# Side-chain recognition between a minibinder and an SDR family oxidoreductase

The target was an SDR family oxidoreductase from Actinomycetes.

Target sequence: MAMPQQLAYAMSKGALDQLTLHLARHLAPRRITVNGVLPGPTDNGSAAFQLPEVREPMSQLSAFKRLGEPEEVADIVVFLATEQAGWITGASLDATGGGLLG

Starting minibinder sequence: NLTDEDMEIIISAQFKARASQPGMSPDDPKFQKAFKKFKKHQLAILKSIDAGDLKALKKATAKFVAAFSGPPDDEEDEVVALLGPPIIIPAPPR

Folding the sequences together gives this model.
């Protein structure tokens, strides 16, 4: 079940997930990890998010029924850049707050 | 360390993968403009990682997410939304 835009997005994500795996394999001999992070909808301060008819449906996409903050996703990226994340490579991390991307 | 060549390879591979998506063309001025914005943000992230500067990395990543993860306002923003995630994060050697 795919709408044309949903199919295009799914194919794009698939290609980028495979790029992540390829880069991870290529850089692993140099002990460099490579991961992809998918942020989901965040409150970027856009004027559009001040409109309830825009903000409310977007907030419902997450399991927490709110928009994420860009800094929440950034914290995940910072962790991935630390030695503590050194066993994680080739991963495609869904950092959407448990949301669905349409 | 991430060399300038590593960063160029990562950016170029993303250009090729994103330009090959259905409905996209590398010659489309909207795609070119959106990818220039993407490249600026991705380079800021890559340079912060290379420098080991986690504070700069958090700031650059938050800016990237803010630029690419909100609702599109027009056709250019729709192209930008397709270029954003996933964010590809190489991390330094251990």
């Amino acid at each position: 079940m795919a709408m044309p835009q949903q199919l295009a997005y799914a194919m794009s994500k698939g290609a980028l997930d495979q790029l992540t795996l390829h880069l991870a394999r290529h850089l692993a001999p140099r002990r460099i990890t490579v991961n992809g992070v998918l942020p989901g909808p965040t409150d970027n301060g856009s004027a559009a998010f001040q409109l309830p008819e825009v903000r409310e449906p977007m907030s419902q996409l997450s399991a927490f029924k709110r928009l994420g903050e860009p800094e929440e996703v950034a914290d995940i990226v910072v962790f991935l850049a630390t030695e503590q994340a050194g066993w994680i490579t080739g991963a495609s991390l869904d950092a959407t707050g448990g949301g669905l991307l349409g | 360390n991430l060399t300038d060549e590593d960063m160029e390879i990562i950016i170029s591979a993303q250009f090729k993968a994103r330009a090959s998506q259905p409905g996209m063309s590398p010659d489309d001025p909207k795609f070119q403009k959106a990818f220039k914005k993407f490249k600026k943000h991705q380079l800021a992230i890559l340079k912060s990682i290379d420098a080991g500067d986690l504070k700069a990395l958090k700031k650059a990543t938050a800016k990237f997410v803010a630029a690419f993860s909100g609702p599109p306002d027009d056709e250019e923003d729709e192209v930008v939304a397709l270029l954003g995630p996933p964010i590809i994060i190489p991390a330094p050697p251990r």

All structures and binding effects described here were predicted by computation, and none was measured in a laboratory.

## The loops, strand and flanking helices

The prediction for p.Ala13Met with p.Pro71Glu was probably no real difference in affinity from the starting design. In the binder's first helix, Met13 kept alanine's contact with target Leu19 and also reached His22. Binder Pro71, in a loop, had rested against target Phe49, whereas glutamate only grazed Phe49, Val54 and Met58, a nonpolar patch with little to offer a carboxylate. A gain may have offset a loss, or neither substitution mattered much. Neither was kept.

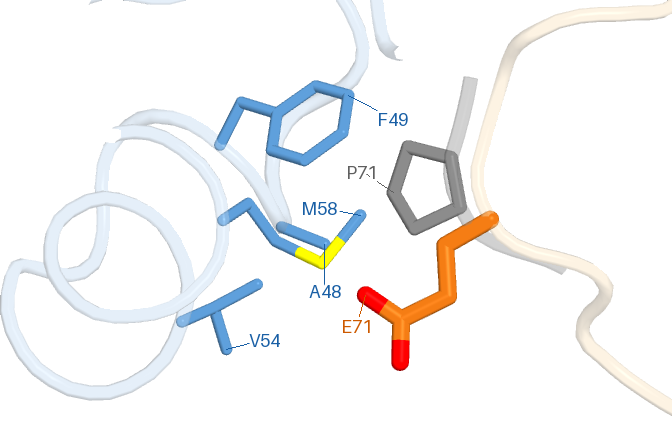
The p.Pro71Glu site, with the old side chain in gray, the new one in orange, and target Ala48, Phe49, Val54 and Met58 in blue. Each close-up shows one of several predicted models, with close polar atoms joined by dashes; the text follows the consensus of the predictions, so the two can differ.

For p.Ile87Met, the predicted call was essentially no effect on binding. Binder residue 87, just ahead of the strand, formed a main-chain hydrogen bond with target Val37 with either side chain. Methionine added contacts with target Val37 and Pro39 to no evident benefit, and the starting design remained the running best.

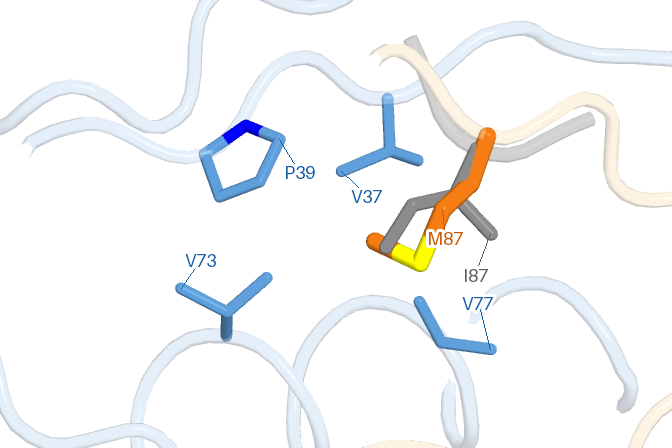
The p.Ile87Met substitution beside target Val37, Pro39, Val73 and Val77.

For the variant combining p.Gly70Thr and p.Ile88Tyr, predicted binding persisted about unchanged. Binder Thr70 formed a hydrogen bond to target Asn44, which glycine had only brushed. On the binder's strand, Ile88 had touched target Leu19, while the larger tyrosine spread across Leu16, Leu19, Thr20 and Leu23 and bonded to the Leu16 backbone. Binder Pro86 gained target Val37, and binder Ala66 lost target Pro70. The contacts did not explain why this broader footprint brought no advantage, and the pair was dropped.

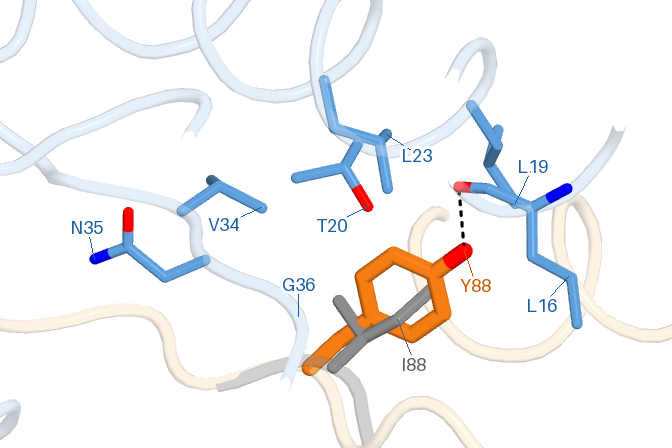
The p.Ile88Tyr substitution with target Leu16, Leu19, Thr20, Leu23 and Val34 to Gly36.

The modelled interaction of the variant with p.Ala62Phe and p.Arg94Tyr kept roughly the strength of the running best. Both aromatic rings inherited existing partners: binder residue 62, in the third helix, still lay against target Pro70 and Glu71, and terminal residue 94 against target Glu83. Binder Ala66 lost its close fit with target Asn44 and Pro70. The extra bulk reached no new residues and was not retained.

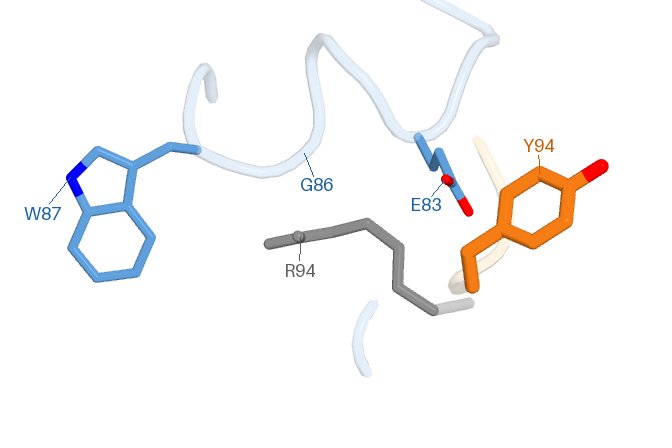
The p.Arg94Tyr substitution near target Glu83, Gly86 and Trp87.

When p.Pro90Val was put into the binder, predicted affinity rose, and this variant became the running best. Proline, within the binder's strand, had only skimmed target Ile32, Thr33 and Val34. Valine paired its backbone with target Asn35 and set its side chain against target Val77 and Leu80. Proline lacks an amide hydrogen, whereas valine has one and favors an extended backbone, which plausibly allowed better strand pairing.

The pairing also moved by one residue, since target Asn35 had previously bonded to binder Ile89. Further back along the chain, binder Pro85 gained target Ser12 and Lys13, and binder Ile87 gained target Leu16. The improvement came despite some lost contacts at binder Ala62 and Ala66.

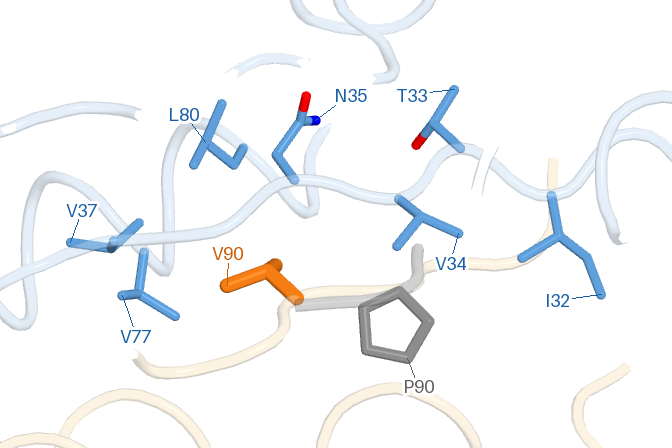
The p.Pro90Val substitution with target Ile32 to Asn35, Val37, Val77 and Leu80.

## The amino terminus and the approach to the strand

The computed reading of p.Thr3Asp was probably no real change in affinity. Binder Thr3 had made only glancing contact with target Arg30, and aspartate formed a salt bridge with it. That arginine already had a partner in binder Asp6, so another carboxylate may have added little. The substitution was set aside.

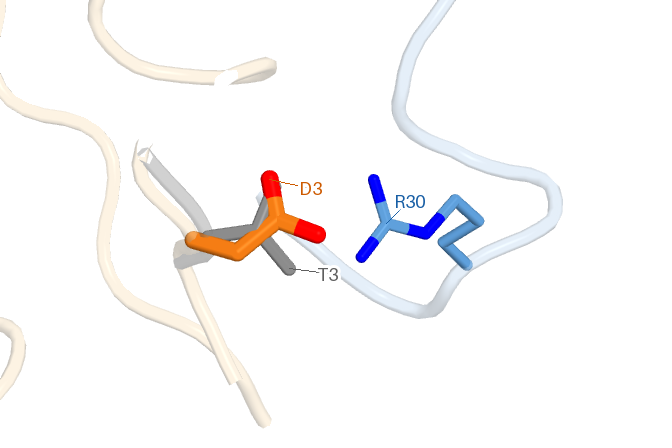
The p.Thr3Asp substitution next to target Arg30.

On the Val90 background, p.Ile87Met was predicted to reduce binding. Binder Ile87 now lay against target Leu16, Gly36 and Leu38. Methionine gave these up for contact and a backbone bond with target Val37, the partner this position had in the starting design. Some contacts appeared elsewhere, but binder Leu2, Ile10 and Pro85 lost target Ile32, Leu23 and Ser12, respectively. Methionine may have favored the earlier strand alignment, which would have been harmless at the start but disruptive here. Ile87 stayed.

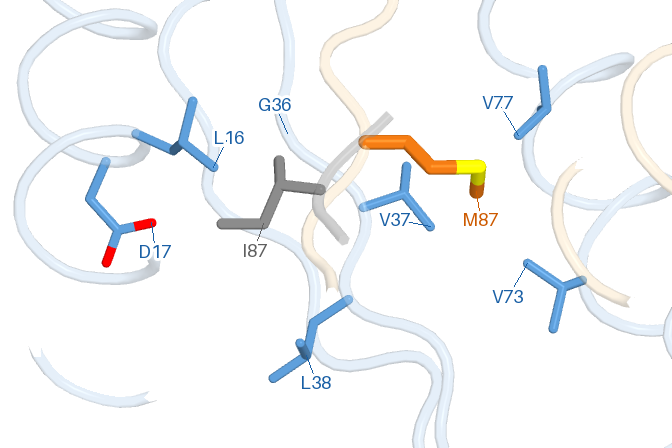
The p.Ile87Met substitution among target Leu16, Asp17, Gly36, Val37 and Leu38.

## Along the target's helices and strand edge

For the variant carrying p.Gln21Met and p.Pro92Val, predicted binding improved, and both substitutions joined Val90 in the running best. In a binder loop, Met21 gave up glutamine's hydrogen bond to target Ser12 but stayed against that residue and reached the nonpolar Leu16. Binder Val92 kept proline's backbone bond with target Thr33 and its contact with Ala81. Elsewhere, binder Ile10, Ala13 and Ile89 gained target Leu27, Leu23 and Thr20, respectively, while binder Arg94 lost its packing against target Arg31.

Better nonpolar coverage of the target helix and a more regular binder strand were both plausible causes. Neither substitution was tested alone, so the credit could not be assigned.

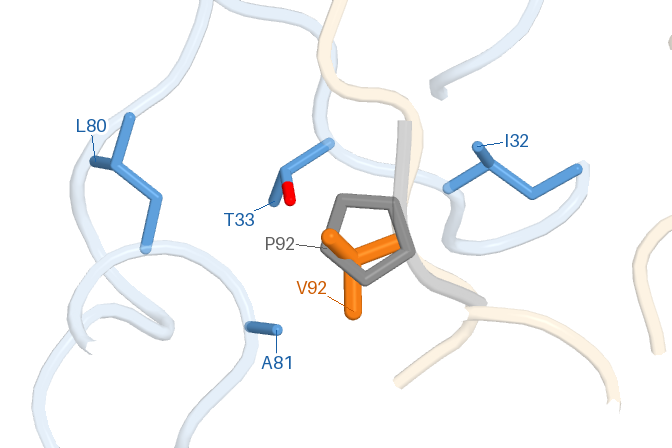
The p.Pro92Val substitution with target Ile32, Thr33, Leu80 and Ala81.

With p.Leu57Met and p.Ile89Gln, the modelled interaction was about as strong as that of the running best. Binder Met57 kept target Val78 and exchanged Val77 for Ala81. Binder Gln89 preserved isoleucine's contacts with target Thr20 and Leu23 and added a hydrogen bond to Thr20. That bond may only have repaid the cost of removing water from the amide. Other contacts came and went, and the pair was not carried forward.

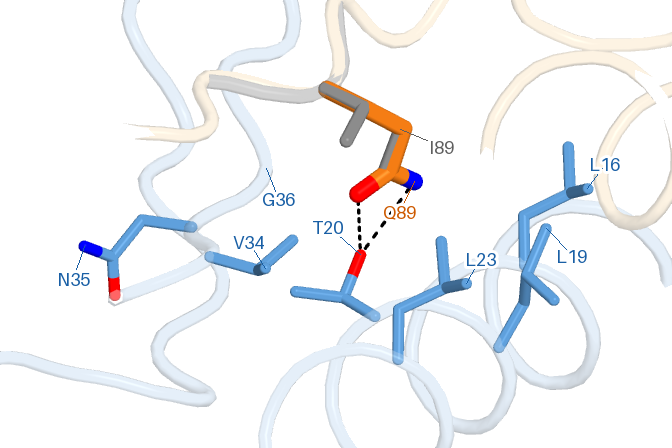
The p.Ile89Gln substitution with target Leu16, Leu19, Thr20, Leu23 and Val34 to Gly36.

When p.Arg18Leu and p.Ile87Met were introduced together, predicted affinity fell. The long side chain of binder Arg18 had leaned on target Leu16, but the shorter leucine found no lasting partner. Binder Met87 kept target Leu16 and Gly36 while trading Leu38 for Val37. Binder Pro71 gained target Met58, yet binder Ile10, Ala13 and Met21 lost target Leu27, Leu23 and Leu16, respectively, suggesting a looser fit along the target helix. Because p.Ile87Met had already been unfavorable alongside Val90, the loss could not be pinned on Leu18. Both were discarded.

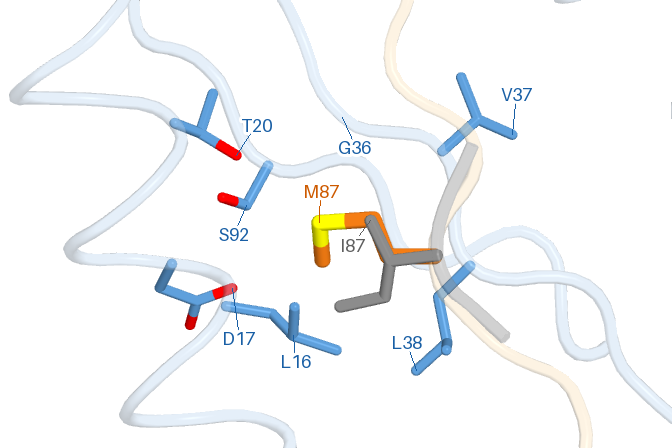
The p.Ile87Met substitution near target Leu16, Thr20, Gly36, Val37 and Leu38.

The prediction for p.Lys58Arg with p.Pro85Leu was probably no real difference in affinity. Binder Arg58 reproduced lysine's salt bridge to target Asp75 and its contacts with Glu71 and Val78, as suited another long, positive side chain. Binder Leu85 kept target Tyr9, Ser12 and Lys13, swapped Leu16 for Leu38, and bonded through its backbone to Ser12. Binder Ala13 lost target Leu19. The exchanges appeared roughly even, and the running best stood.

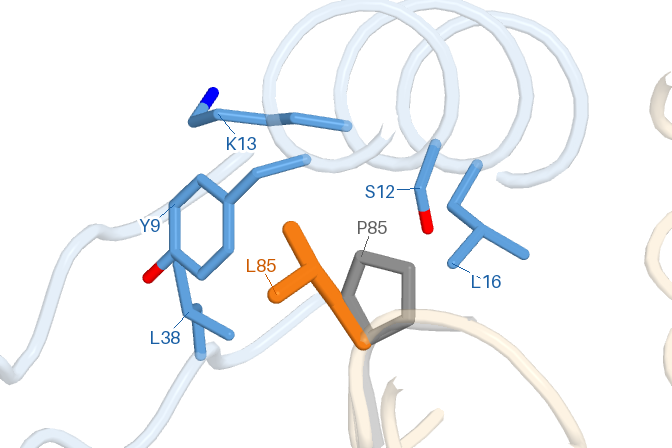
The p.Pro85Leu substitution with target Tyr9, Ser12, Lys13, Leu16 and Leu38.

For p.Ile10Tyr with p.Lys58Ser, the predicted call was reduced binding. Binder Tyr10 lay against target Leu19 and Leu23 instead of Leu27. Despite new contacts at binder Gln14 and Ser69, binder Ala13 lost target Leu23, and binder Arg18 and Met21 both lost target Leu16. The short Ser58 gave up the salt bridge to target Asp75 and scarcely reached Ala74 and Val78. The bulky ring may have displaced the first helix, or serine may have left too much surface uncovered. The variant did not separate these possibilities, and it was dropped.

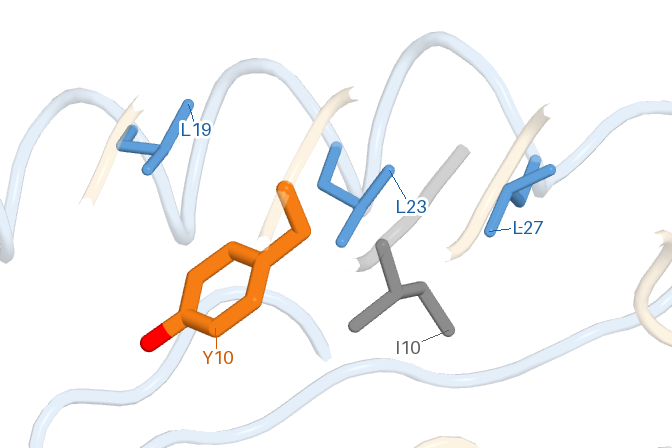
The p.Ile10Tyr substitution beside target Leu19, Leu23 and Leu27.

## Charged positions around the interface

For the p.Asp6Leu variant, predicted binding remained much the same. Binder Leu6 replaced the salt bridge to target Arg30 with simple contact against that residue, and binder Ala13 lost target Leu19. Together with p.Thr3Asp, this suggested that charge pairing at target Arg30 had little net value. The binder kept Asp6.

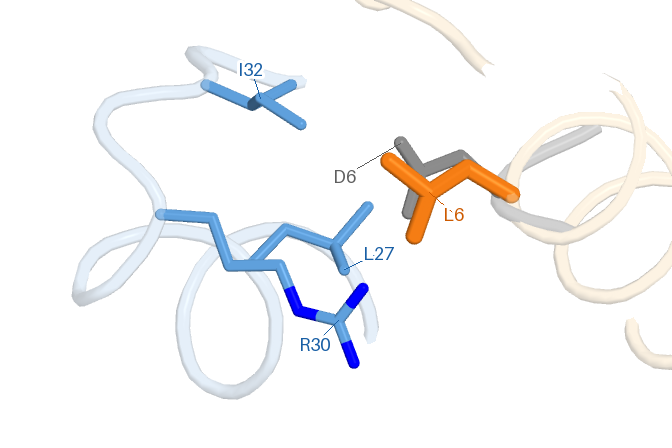
The p.Asp6Leu substitution with target Leu27, Arg30 and Ile32.

The computed interaction of the p.Arg94Asp variant roughly matched the running best in strength. By this stage, binder Arg94 touched target Thr33 and Gly86 and formed hydrogen bonds to Thr33 and the backbones of Leu80, Thr82 and Ala85. Aspartate lost this network but lay against target Arg31 and preserved the main-chain bond to it. Binder Ile10 also lost target Leu27. The network may have been worth little because ordering a flexible terminal arginine carries its own cost. Arg94 was retained.

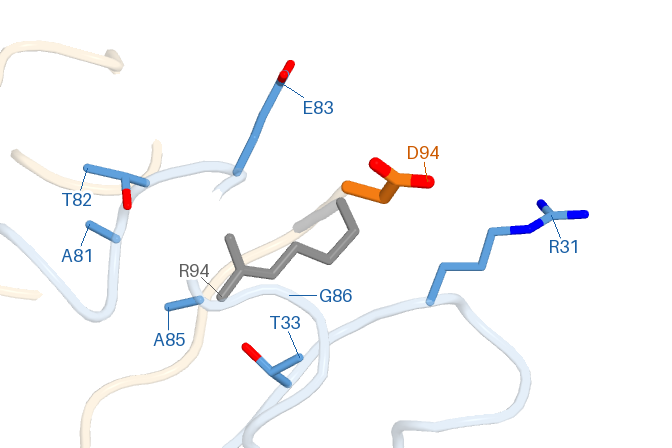
The p.Arg94Asp substitution near target Arg31, Thr33, Ala81 to Glu83, Ala85 and Gly86.

When p.Lys58Gln was put into the binder, predicted affinity held. Glutamine lost the salt bridge to target Asp75 and the contact with Glu71, but it still covered Val78 and also met Ala74. The charge therefore seemed dispensable, so the earlier loss with Tyr10 and Ser58 more likely arose from the tyrosine, from serine's short reach, or from both. The running best kept Lys58.

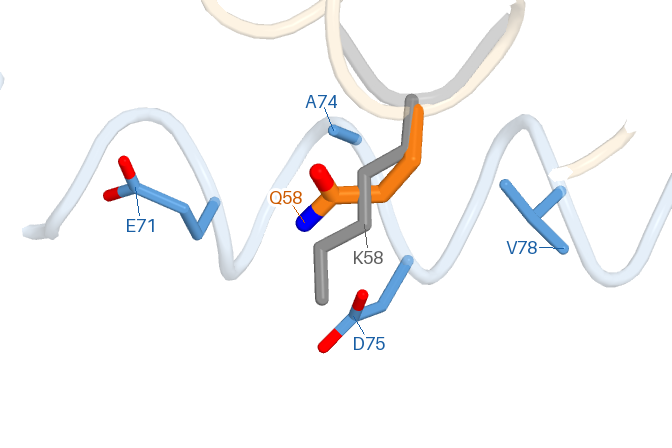
The p.Lys58Gln substitution with target Glu71, Ala74, Asp75 and Val78.

The computed reading of p.Glu76Asp with p.Val92Lys was probably no real change in affinity. Glu76, in the binder's fourth helix, had only brushed target Asn44, and aspartate made no persistent contact. Binder Lys92 maintained the backbone pairing with target Thr33, added further bonding to it, and still touched Ala81, which binder Ile49 now also reached. Position 92 thus appeared to depend more on its backbone than on valine's particular shape. Neither substitution was adopted.

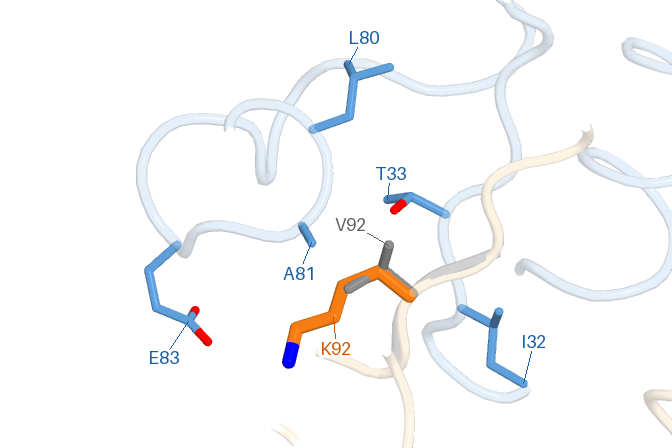
The p.Val92Lys substitution with target Ile32, Thr33, Leu80, Ala81 and Glu83.

## The whole interface

The best design overall carried p.Gln21Met, p.Pro90Val and p.Pro92Val. Its predicted binding was far better than that of the starting design, and its interface was modelled with confidence.

Final minibinder sequence: NLTDEDMEIIISAQFKARASMPGMSPDDPKFQKAFKKFKKHQLAILKSIDAGDLKALKKATAKFVAAFSGPPDDEEDEVVALLGPPIIIVAVPR

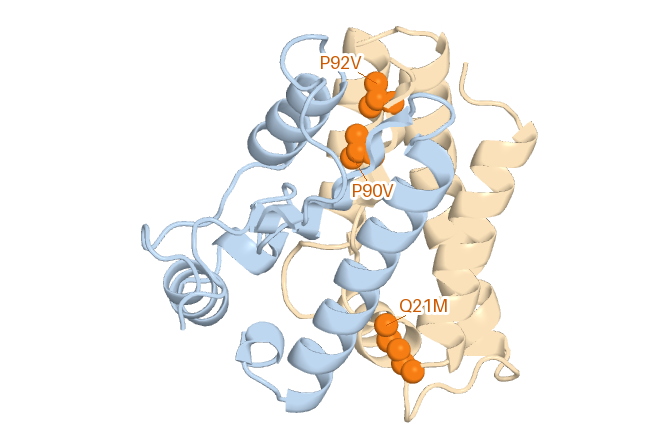
The whole final complex, with the target in pale blue, the binder in pale orange, and side chains that differ from the start as orange spheres.

The predictions favored a binder strand paired along the target's strand edge, with binder Ile88, Val90, Val92 and Arg94 bonded through their backbones to target Val37, Asn35, Thr33 and Arg31, respectively. The clearest preference was at binder position 90, for a nonpolar, strand-forming residue in place of proline, able to reach target Val77 and Leu80. Position 92 accepted either valine or lysine.

They also favored nonpolar cover on both sides of that strand. Binder Ile10, Ala13, Arg18, Met21 and Ile87 lined the target helix bearing Leu16, Leu19, Leu23 and Leu27, and every variant predicted to bind more weakly lost some contact there. On the other side, binder Leu54, Leu57, Thr61 and Val65 covered the target helix from Pro70 to Val78, with lysine, arginine or glutamine all serving at binder position 58.

Once Val90 was present, the predictions argued against methionine at binder position 87, alone or with Leu18, and against combining Tyr10 with Ser58. Added bulk and peripheral salt bridges brought no clear predicted benefit, leaving backbone pairing and well-fitted nonpolar side chains as the features to preserve.